The surface this nanobody covers is made mostly of beta strands, with a little loop, and it mixes aromatic and aliphatic side chains with polar ones and lysines. It belongs to a putative phage head-tail adaptor from Leuconostoc, and the sequence here may be a single domain of that protein. All interfaces below are computer models, and each effect on binding is predicted by scoring them, not measured.

Target sequence: MFNVKPSNFNHIVYFGEVGSQMGEDGIERDTFIPKFSAKFSPKSRSMTQQYSIFGTELQDTILIVIRHNKSVKRGLVVKMPNGRAYDIADISSDEQNIYITYDIITLKLNDKIEIGD

Starting nanobody: QLQLQESGPGLVKPSETLSLTCTVSGGSISSGFSSWGWIRQPPGKGLEWIGDIDRFGTSFYNPSLENRVTISVDTSKNQFSLKLSSVTAADTAVYYCARLHRVSQYMVRLLVRGQGTLVTVSS

Backbone model:
């Protein structure tokens, strides 16, 4: 069972889309356009889990947990507190609590998307 | 440039609800990643963070107040508000609305503050 006390959802994440915007230098860039926010908890992988993804496309991904949110779908981009953009590689449910459903989101860094402000 | 202005009654009776509105001008609540919130300073004491909300409605509250506080945002009016229920004399303070940067769950950095409004709780 995860410890999912409210205090464990103490970080904020933004979900959004990519738009093209012209910079001051005249170059068009992919830019993050936030649409909604949610609270999240970081999730660690076990050593066995980390080993199983070594050498795959998932080896540099990270996990977060949110309360179930129907608006979170593949194709959205995610802004993490570190100010960087991520793609959603996977969304899965962790149903260890029958009253509260949580989603586990696998994030892969996307350095091509510019976060504004 | 960016200005925050508090409005609301300066006198509130004990047990009633303190209600303040902050109007933002020279900037927009609808953009960026700032949090918008309330701090207060009781007479002779330091600043106390009350809570804040982002443009999408995600909020954080000081645990000491969270049972009595509600913060709301109305991006169409470029305003956000404070309701603090069941007030007592201990809630007498200068109340400031503020633009904040969230560092962690309970740690925020003050970016811009309004001029403040004194709210007195008295019979």
């Amino acid at each position: 069972m995860f410890n999912v006390k409210p205090s464990n959802f103490n970080h904020i994440v933004y979900f959004g889309e990519v738009g093209s915007q012209m910079g001051e230098d005249g170059i068009e860039r992919d830019t993050f356009i936030p649409k909604f926010s949610a609270k999240f908890s970081p999730k660690s992988r076990s050593m066995t889990q980390q080993y199983s993804i070594f050498g795959t496309e998932l080896q540099d991904t990270i996990l977060i947990v949110i309360r179930h949110n129907k608006s979170v779908k593949r194709g959205l981009v995610v802004k993490m507190p570190n100010g960087r953009a991520y793609d959603i590689a996977d969304i899965s449910s962790d149903e260890q609590n029958i009253y509260i459903t949580y989603d586990i989101i696998t994030l892969k860094l996307n350095d091509k998307i510019e976060i504004g402000d | 440039q960016l200005q925050l202005q508090e409005s609301g009654p300066g006198l509130v009776k004990p047990s009633e609800t303190l209600s303040l509105t902050c109007t933002v001008s020279g900037g927009s609540i609808s953009s960026g990643f700032s949090s918008w919130g309330w701090i207060r300073q009781p007479p002779g004491k330091g600043l106390e963070w009350i809570g804040d909300i982002d443009r999408f409605g995600t909020s954080f509250y000081n645990p000491s107040l969270e049972n009595r506080v509600t913060i709301s945002v109305d991006t169409s009016k470029n305003q956000f508000s404070l309701k603090l229920s069941s007030v007592t004399a201990a809630d007498t303070a200068v109340y400031y609305c503020a633009r904040l940067h969230r560092v962690s769950q309970y740690m925020v950095r003050l970016l811009v503050r309004g001029q403040g409004t004194l709210v007195t709780v008295s019979s």

Numbering runs sequentially along each chain, not by an antibody scheme. In the starting model, the binder's Phe33 in CDR1 lies against target Tyr14, Phe32, Pro34, Lys79 and Ile115, while its Phe56 in CDR2 covers target Tyr14 and the stretch from Pro34 to Ser37. Also in CDR2, Asp54 and Thr58 hydrogen-bond to target Ser37, and Thr58, Ser59 and Phe60 gather around target Lys39. CDR3 reaches target Asn10 through Gln105.

Each trial makes one swap in the best binder so far, the incumbent, and is compared with it.

## Trial 1: Gln105

With lysine in place of Gln105 in CDR3, predicted affinity falls sharply. The glutamine rests on target Asn10, whereas the lysine variant cannot be placed on the target with confidence. An added positive charge may be unwelcome on a surface that already carries lysines, but there is no reliable structure to confirm that.

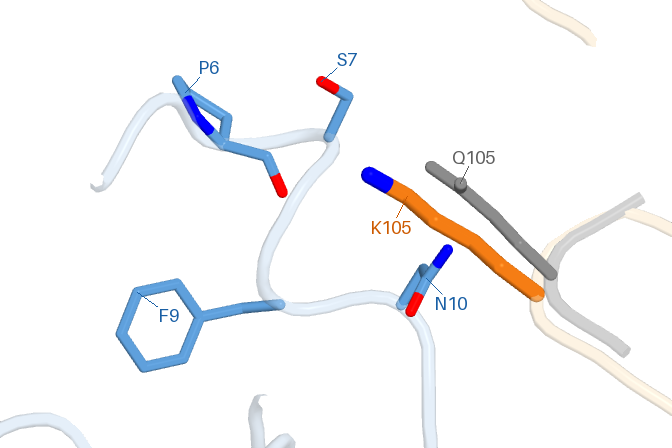
Lysine (orange) in place of Gln105 (gray), with the variant laid onto the earlier design's pose and target Pro6, Ser7, Phe9 and Asn10 in blue. Throughout, dashed lines are the polar contacts of just the one model drawn; the text goes by what most predictions agree on, which may be fewer bonds.

## Trial 2: Gly32

Alanine in place of Gly32 in CDR1 is expected to hurt badly. The glycine only grazes target Asp117, yet adding a methyl group leaves the model without a dependable pose. Perhaps the loop needs a backbone conformation that glycine adopts more easily. The starting design remains the incumbent.

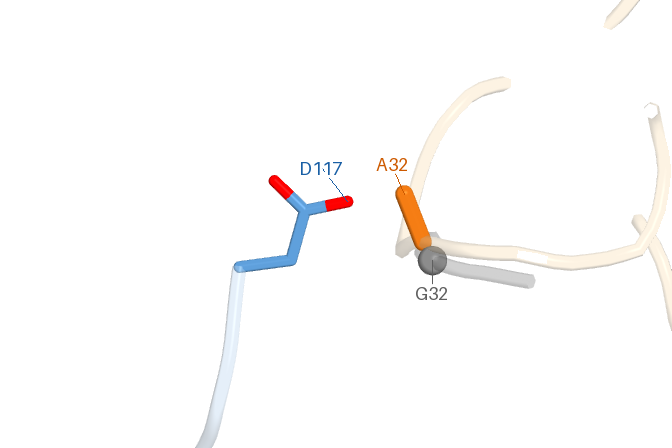
Alanine in place of Gly32, superposed on the earlier design's pose, with target Asp117.

## Trial 3: Ser35

Phenylalanine in place of Ser35 in CDR1 is predicted to boost binding greatly. The serine makes no consistent contact, but the ring reaches target Ile12, and binder Asp54 gains a hydrogen bond to target Tyr14. The likely benefit is burial of a hydrophobic side chain that serine is too short and too polar to cover. This variant becomes the incumbent.

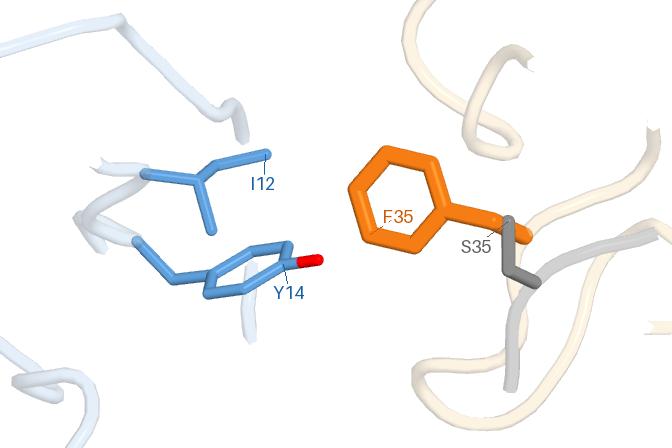
Phenylalanine in place of Ser35, with target Ile12 and Tyr14.

## Trial 4: Gln105

Tyrosine in place of Gln105 leaves predicted binding essentially unchanged. In the current incumbent, the glutamine touches target Pro6, Asn10 and His11 and hydrogen-bonds to the histidine. Tyrosine stays against Asn10 and His11 but gives up Pro6 and the hydrogen bond. Either those contacts are worth little or the ring makes up for them. Glutamine stays.

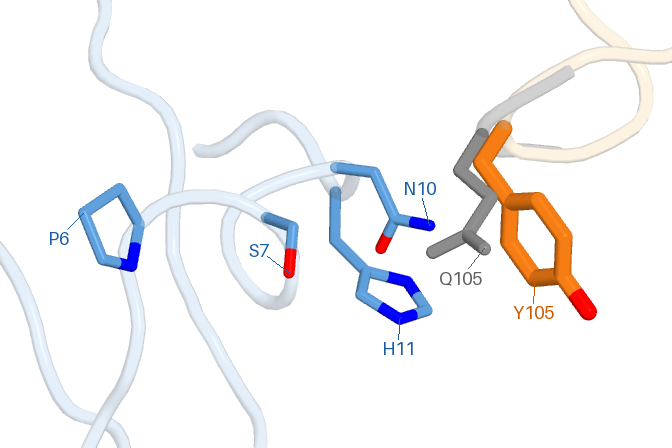
Tyrosine in place of Gln105, with target Pro6, Ser7, Asn10 and His11.

## Trial 5: Val108

With tryptophan in place of Val108 in CDR3, predicted affinity rises. The valine lies against target Phe2 and shares a main-chain hydrogen bond with it, while the tryptophan has no lasting contact with the target.

The gains appear elsewhere in the loop, where Ser104 now meets target His11 and Gln105 pairs its backbone with that of target Asn10. Meanwhile, binder Asp54 loses its bond to target Tyr14, and binder Phe60 leaves target Ile12. The tryptophan may therefore act indirectly, by changing how CDR3 lies along the target strand. It is carried forward with Phe35.

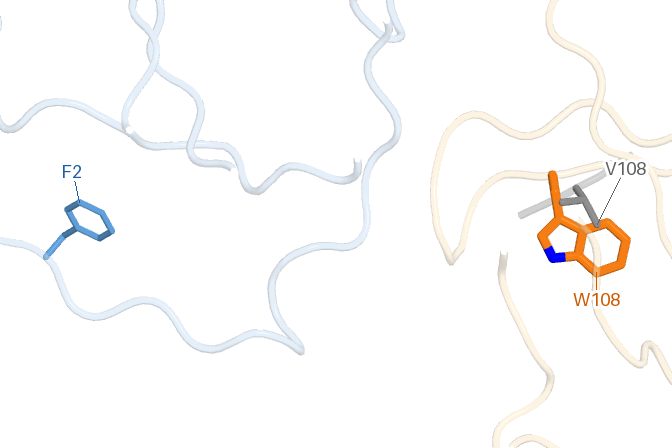
Tryptophan in place of Val108, with target Phe2.

## Trial 6: Val103

Phenylalanine in place of Val103 in CDR3 is inferior by the score. The valine's backbone is hydrogen-bonded to the backbone of target Ile12. Phenylalanine holds no stable contact, and neighbouring Ser104 comes away from target His11. The ring may be too bulky here, or the loop may miss the preference of a beta-branched residue for an extended backbone. Valine is kept.

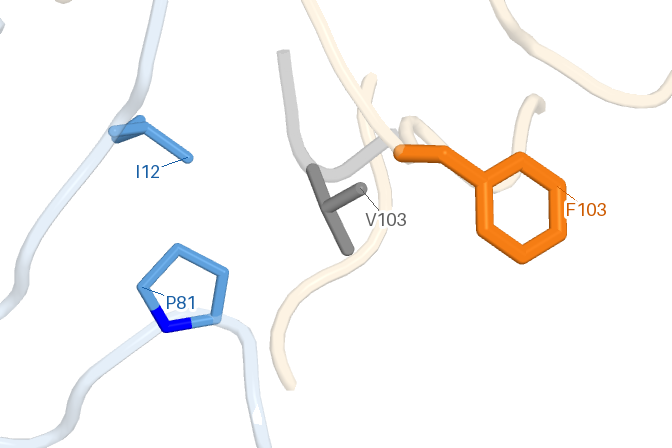
Phenylalanine in place of Val103, with target Ile12 and Pro81.

## Trial 7: Gln105

Glutamate in place of Gln105 is expected neither to help nor to hurt. A backbone hydrogen bond to target Asn10 remains, but the binder shifts on the surface. Its Trp49 now meets target Lys5 and Phe9, its Asp52 forms a salt bridge with that lysine, and its Ser104 loses target His11. The gains and losses seem to cancel, and the incumbent stands.

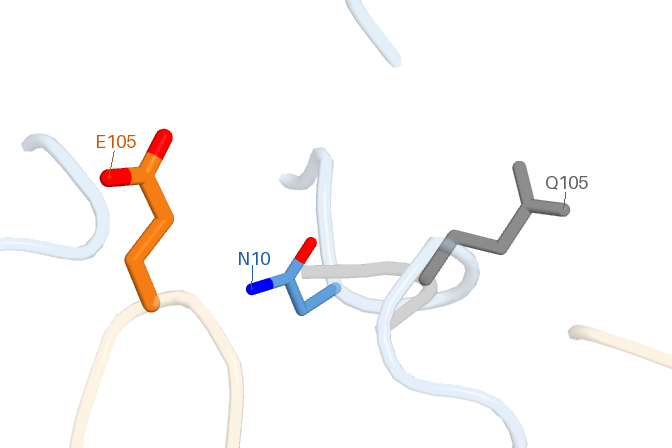
Glutamate in place of Gln105, with the old binder laid onto the new pose and target Asn10 drawn.

## Trial 8: Phe35

With asparagine in place of Phe35, predicted binding is reduced. The ring's contact with target Ile12 disappears, and the small amide merely brushes target Tyr14. Binder Phe60 picks up a contact with Ile12, apparently without making good the loss. Together with the serine result, this suggests that position 35 needs a large hydrophobic side chain, and phenylalanine stays.

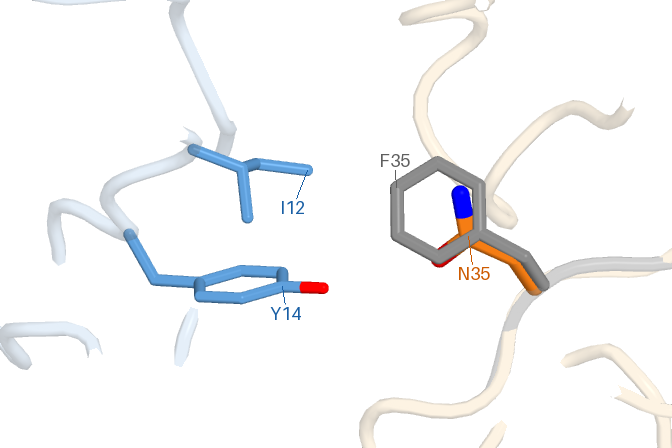
Asparagine in place of Phe35, with target Ile12 and Tyr14.

## Trial 9: Ser104

Asparagine in place of Ser104 in CDR3 is predicted to diminish binding. Serine sits against target His11, whereas asparagine makes only glancing contact with His11 and Asn10. When a larger residue touches less, one suspects that it cannot fit where the smaller one does. The swap is dropped.

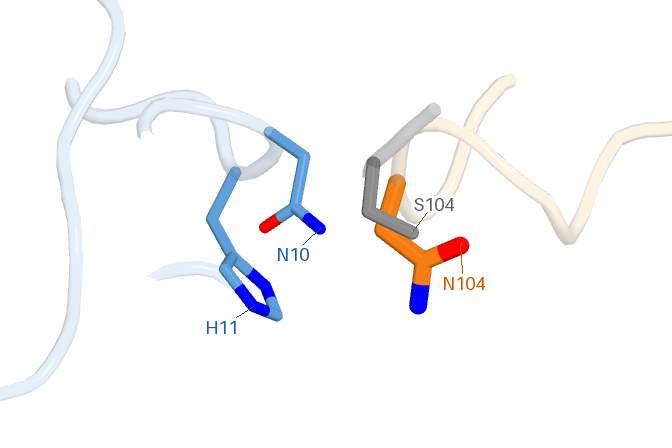
Asparagine in place of Ser104, with target Asn10 and His11.

## Trial 10: Thr58

Tryptophan in place of Thr58 in CDR2 makes predicted affinity fall steeply. Threonine uses both sides of its chemistry here, packing against target Ile12 and Lys39 while hydrogen-bonding to target Ser37. With tryptophan, no convincing complex emerges. An indole is probably much too large for this spot, and threonine is retained.

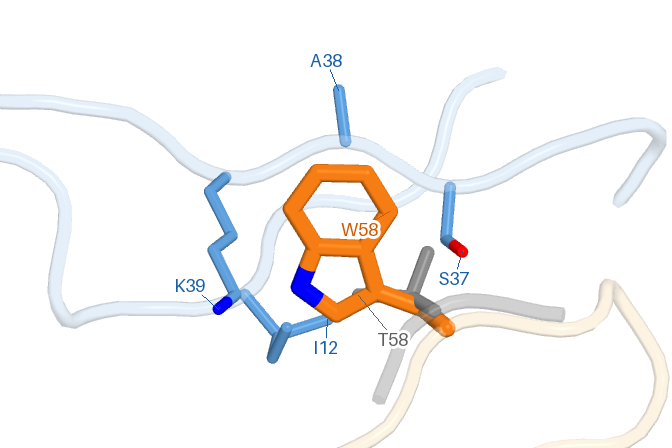
Tryptophan in place of Thr58, with target Ile12, Ser37, Ala38 and Lys39.

## Trial 11: Met107

Aspartate in place of Met107 in CDR3 is superior by the score. Neither residue makes persistent contact with the target, so the contacts do not explain the result. An effect on loop shape or on overall charge is possible, though only a guess. Asp107 joins Phe35 and Trp108 in the incumbent.

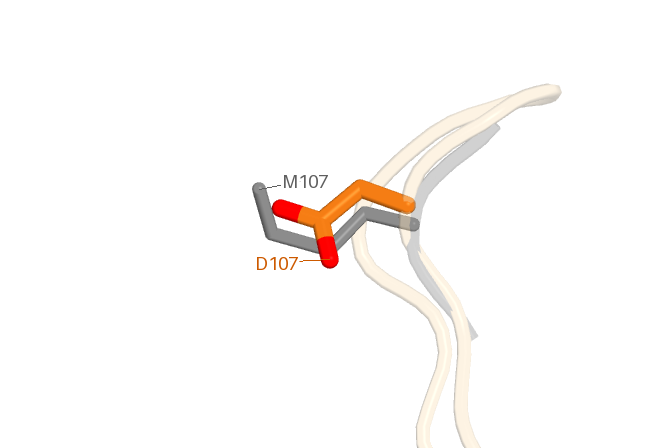
Aspartate in place of Met107, with no target residue near enough to draw.

## Trial 12: Ser104

Leucine in place of Ser104 is expected to hurt. Like serine, it touches target His11, but next door the binder's Val103 loses both its main-chain bond to target Ile12 and its packing against target Pro81. As with asparagine, size is the likely trouble, this time showing up in the contacts of a neighbour. Serine stays.

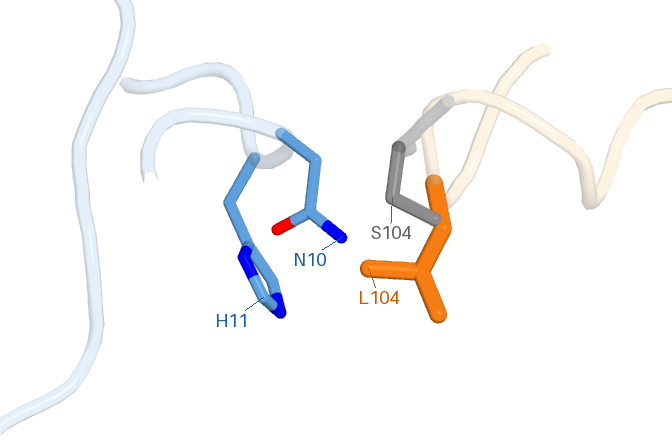
Leucine in place of Ser104, with target Asn10 and His11.

## Trial 13: Phe33

With tyrosine in place of Phe33 in CDR1, predicted affinity holds about level. Both rings lie against target Tyr14, Pro34, Lys79 and Ile115, and tyrosine trades target Phe32 for Asp117. The patch seems to accept either aromatic ring without rewarding the hydroxyl, so the incumbent keeps phenylalanine.

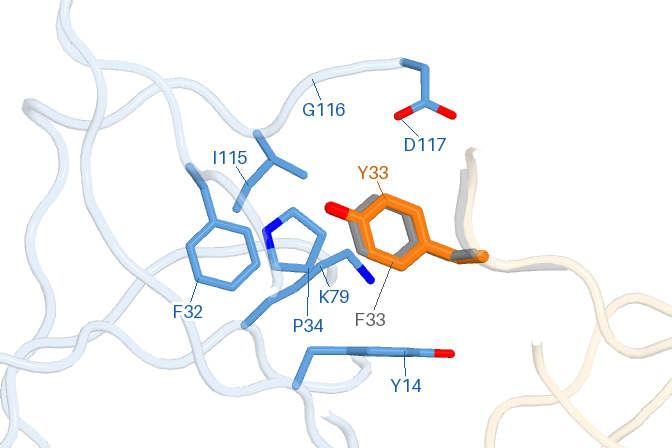
Tyrosine in place of Phe33, with target Tyr14, Phe32, Pro34, Lys79, Ile115, Gly116 and Asp117.

## Trial 14: Phe56

Leucine in place of Phe56 in CDR2 is predicted to diminish binding severely. Leucine touches the same target residues, Tyr14 and Pro34 through Ser37, but the surrounding interface rearranges. Target Ile12 loses binder Thr58 and gains binder Phe60 and Arg102. In addition, Phe60 leaves target Asn10, and binder Val103 leaves target Pro81.

Touching the same residues is not the same as fitting them equally well. The broad, flat ring probably covers this patch in a way that a branched aliphatic side chain cannot. Phenylalanine is kept.

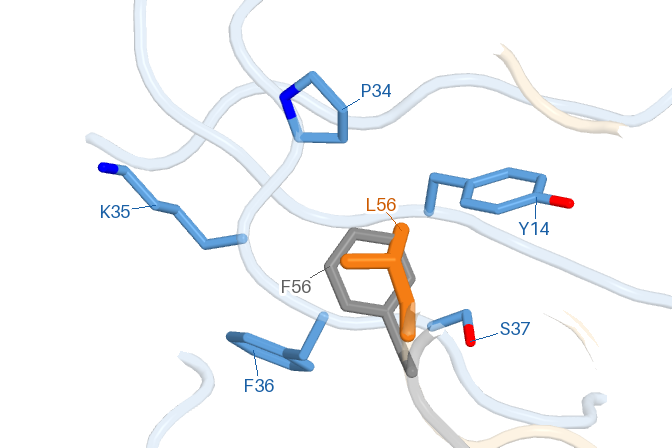
Leucine in place of Phe56, with target Tyr14, Pro34, Lys35, Phe36 and Ser37.

## Trial 15: Thr58

Histidine in place of Thr58 is far inferior by the score. Where threonine fits among target Ile12, Ser37 and Lys39, the histidine variant yields no trustworthy pose and is set aside. Histidine can form hydrogen bonds and is smaller than tryptophan, so the two results together suggest that this site needs a compact shape and that polarity alone is not enough.

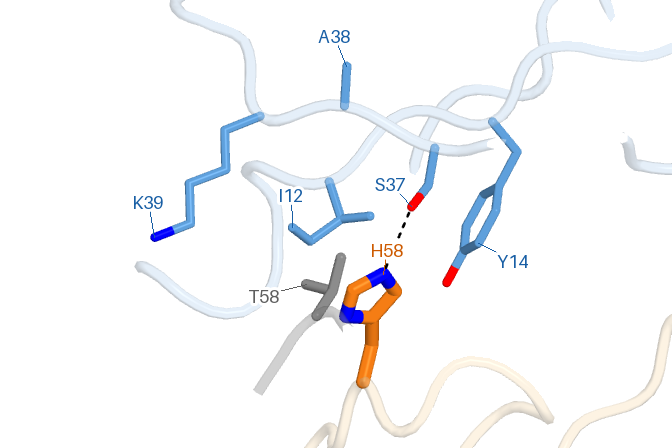
Histidine in place of Thr58, with target Ile12, Tyr14, Ser37, Ala38 and Lys39.

## Trial 16: Val103

Isoleucine in place of Val103 leaves predicted binding about the same. It preserves both the main-chain bond to target Ile12 and the contact with target Pro81. Set beside the phenylalanine result, this suggests that a modest, beta-branched side chain suits the position and that an extra carbon adds nothing. Valine remains.

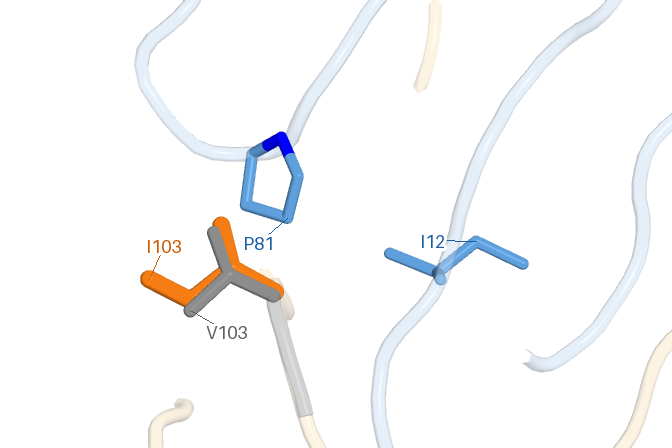
Isoleucine in place of Val103, with target Ile12 and Pro81.

## Trial 17: Gln105

Tyrosine in place of Gln105, now in a loop carrying Asp107 and Trp108, is again on a par with the incumbent by the score. Both residues rest on target Asn10 and bond to it backbone to backbone, an interaction that does not use the glutamine's side-chain amide. The swap is not taken up.

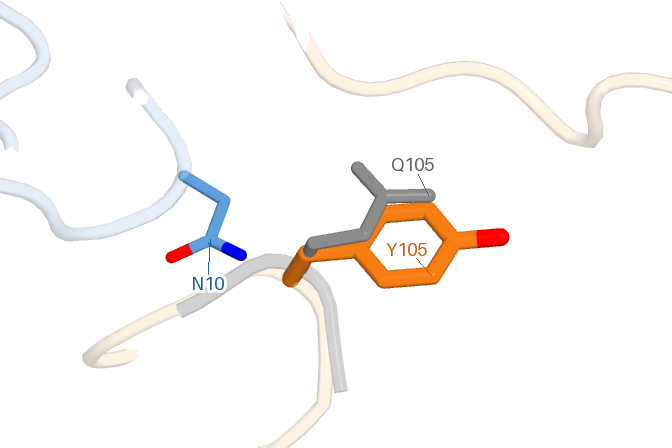
Tyrosine in place of Gln105, with target Asn10.

## Trial 18: Gln105

With leucine in place of Gln105, predicted affinity hardly moves. The packing and main-chain bond to target Asn10 persist. Binder Asp54 regains its hydrogen bond to target Tyr14, and binder Phe60 returns to target Ile12, a reminder that added contacts need not improve a prediction. The incumbent is unchanged.

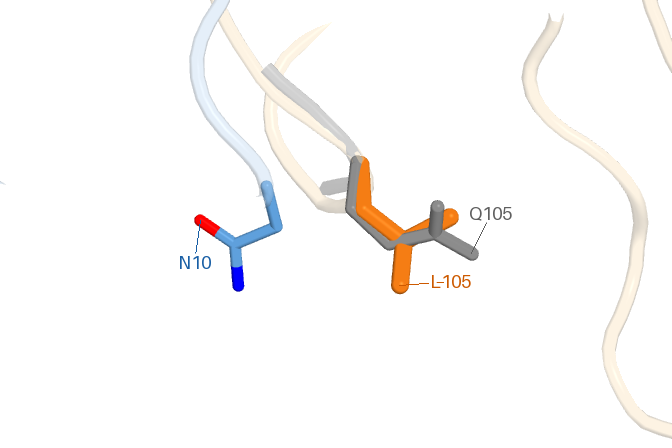
Leucine in place of Gln105, with target Asn10.

## Trial 19: Ser59

Phenylalanine in place of Ser59 in CDR2 is expected to hurt a great deal. The serine is linked to target Lys39 by a backbone hydrogen bond, and the variant has no reliably modelled pose. That contact alone does not explain so large an effect, though a bulky ring might distort the segment that presents binder Thr58 and Phe60. Serine is kept.

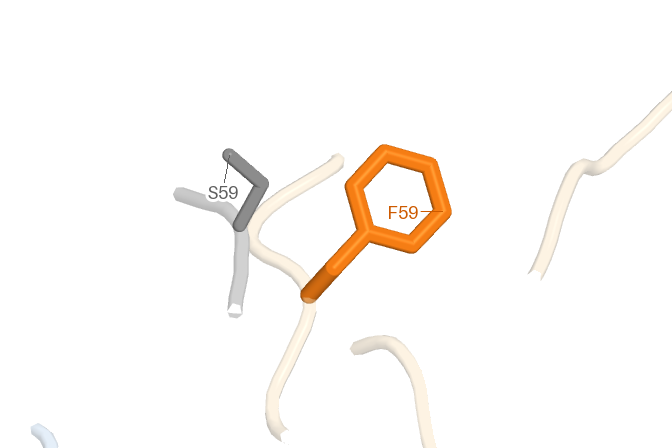
Phenylalanine in place of Ser59, with no target residue close enough to be shown.

## The best design

The best design of the series has phenylalanine in place of Ser35, aspartate in place of Met107 and tryptophan in place of Val108. It is far superior to the start by the score, and its interface is modelled with confidence.

Final nanobody: QLQLQESGPGLVKPSETLSLTCTVSGGSISSGFSFWGWIRQPPGKGLEWIGDIDRFGTSFYNPSLENRVTISVDTSKNQFSLKLSSVTAADTAVYYCARLHRVSQYDWRLLVRGQGTLVTVSS

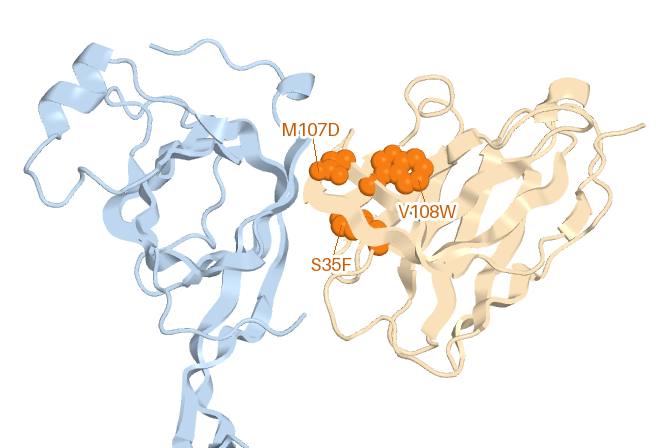
The whole final complex, with the target in pale blue, the binder in pale orange and the side chains that differ from the start as orange spheres.

## What this target wants

The predictions favor aromatic rings over the target's hydrophobic strand surface. On the binder, that means phenylalanine at 35 to cover target Ile12, phenylalanine at 56 to lie across target Tyr14 and Pro34 through Ser37, and either phenylalanine or tyrosine at 33 for the patch around target Tyr14, Lys79 and Ile115. Beside these rings they favor compact residues, with the binder's Thr58 and Ser59 holding CDR2 against target Ser37 and Lys39. Binder Asp54 and Phe60 also touch this region, but neither is varied here.

In CDR3, the models favor main-chain pairing with the target strand from Asn10 to Ile12, supported by valine or isoleucine at binder position 103 and a small serine at 104. Position 105 is permissive, with glutamine, tyrosine, leucine and glutamate scoring alike. Aspartate at 107 and tryptophan at 108 are each expected to help without steady contact of their own, so their benefit is probably indirect.

The predictions argue against rings at binder positions 58, 59 and 103, larger side chains at 104, small polar ones at 35 and leucine at 56. They also disfavor alanine in place of Gly32 and lysine in place of Gln105, although both swaps are tested only in the starting design.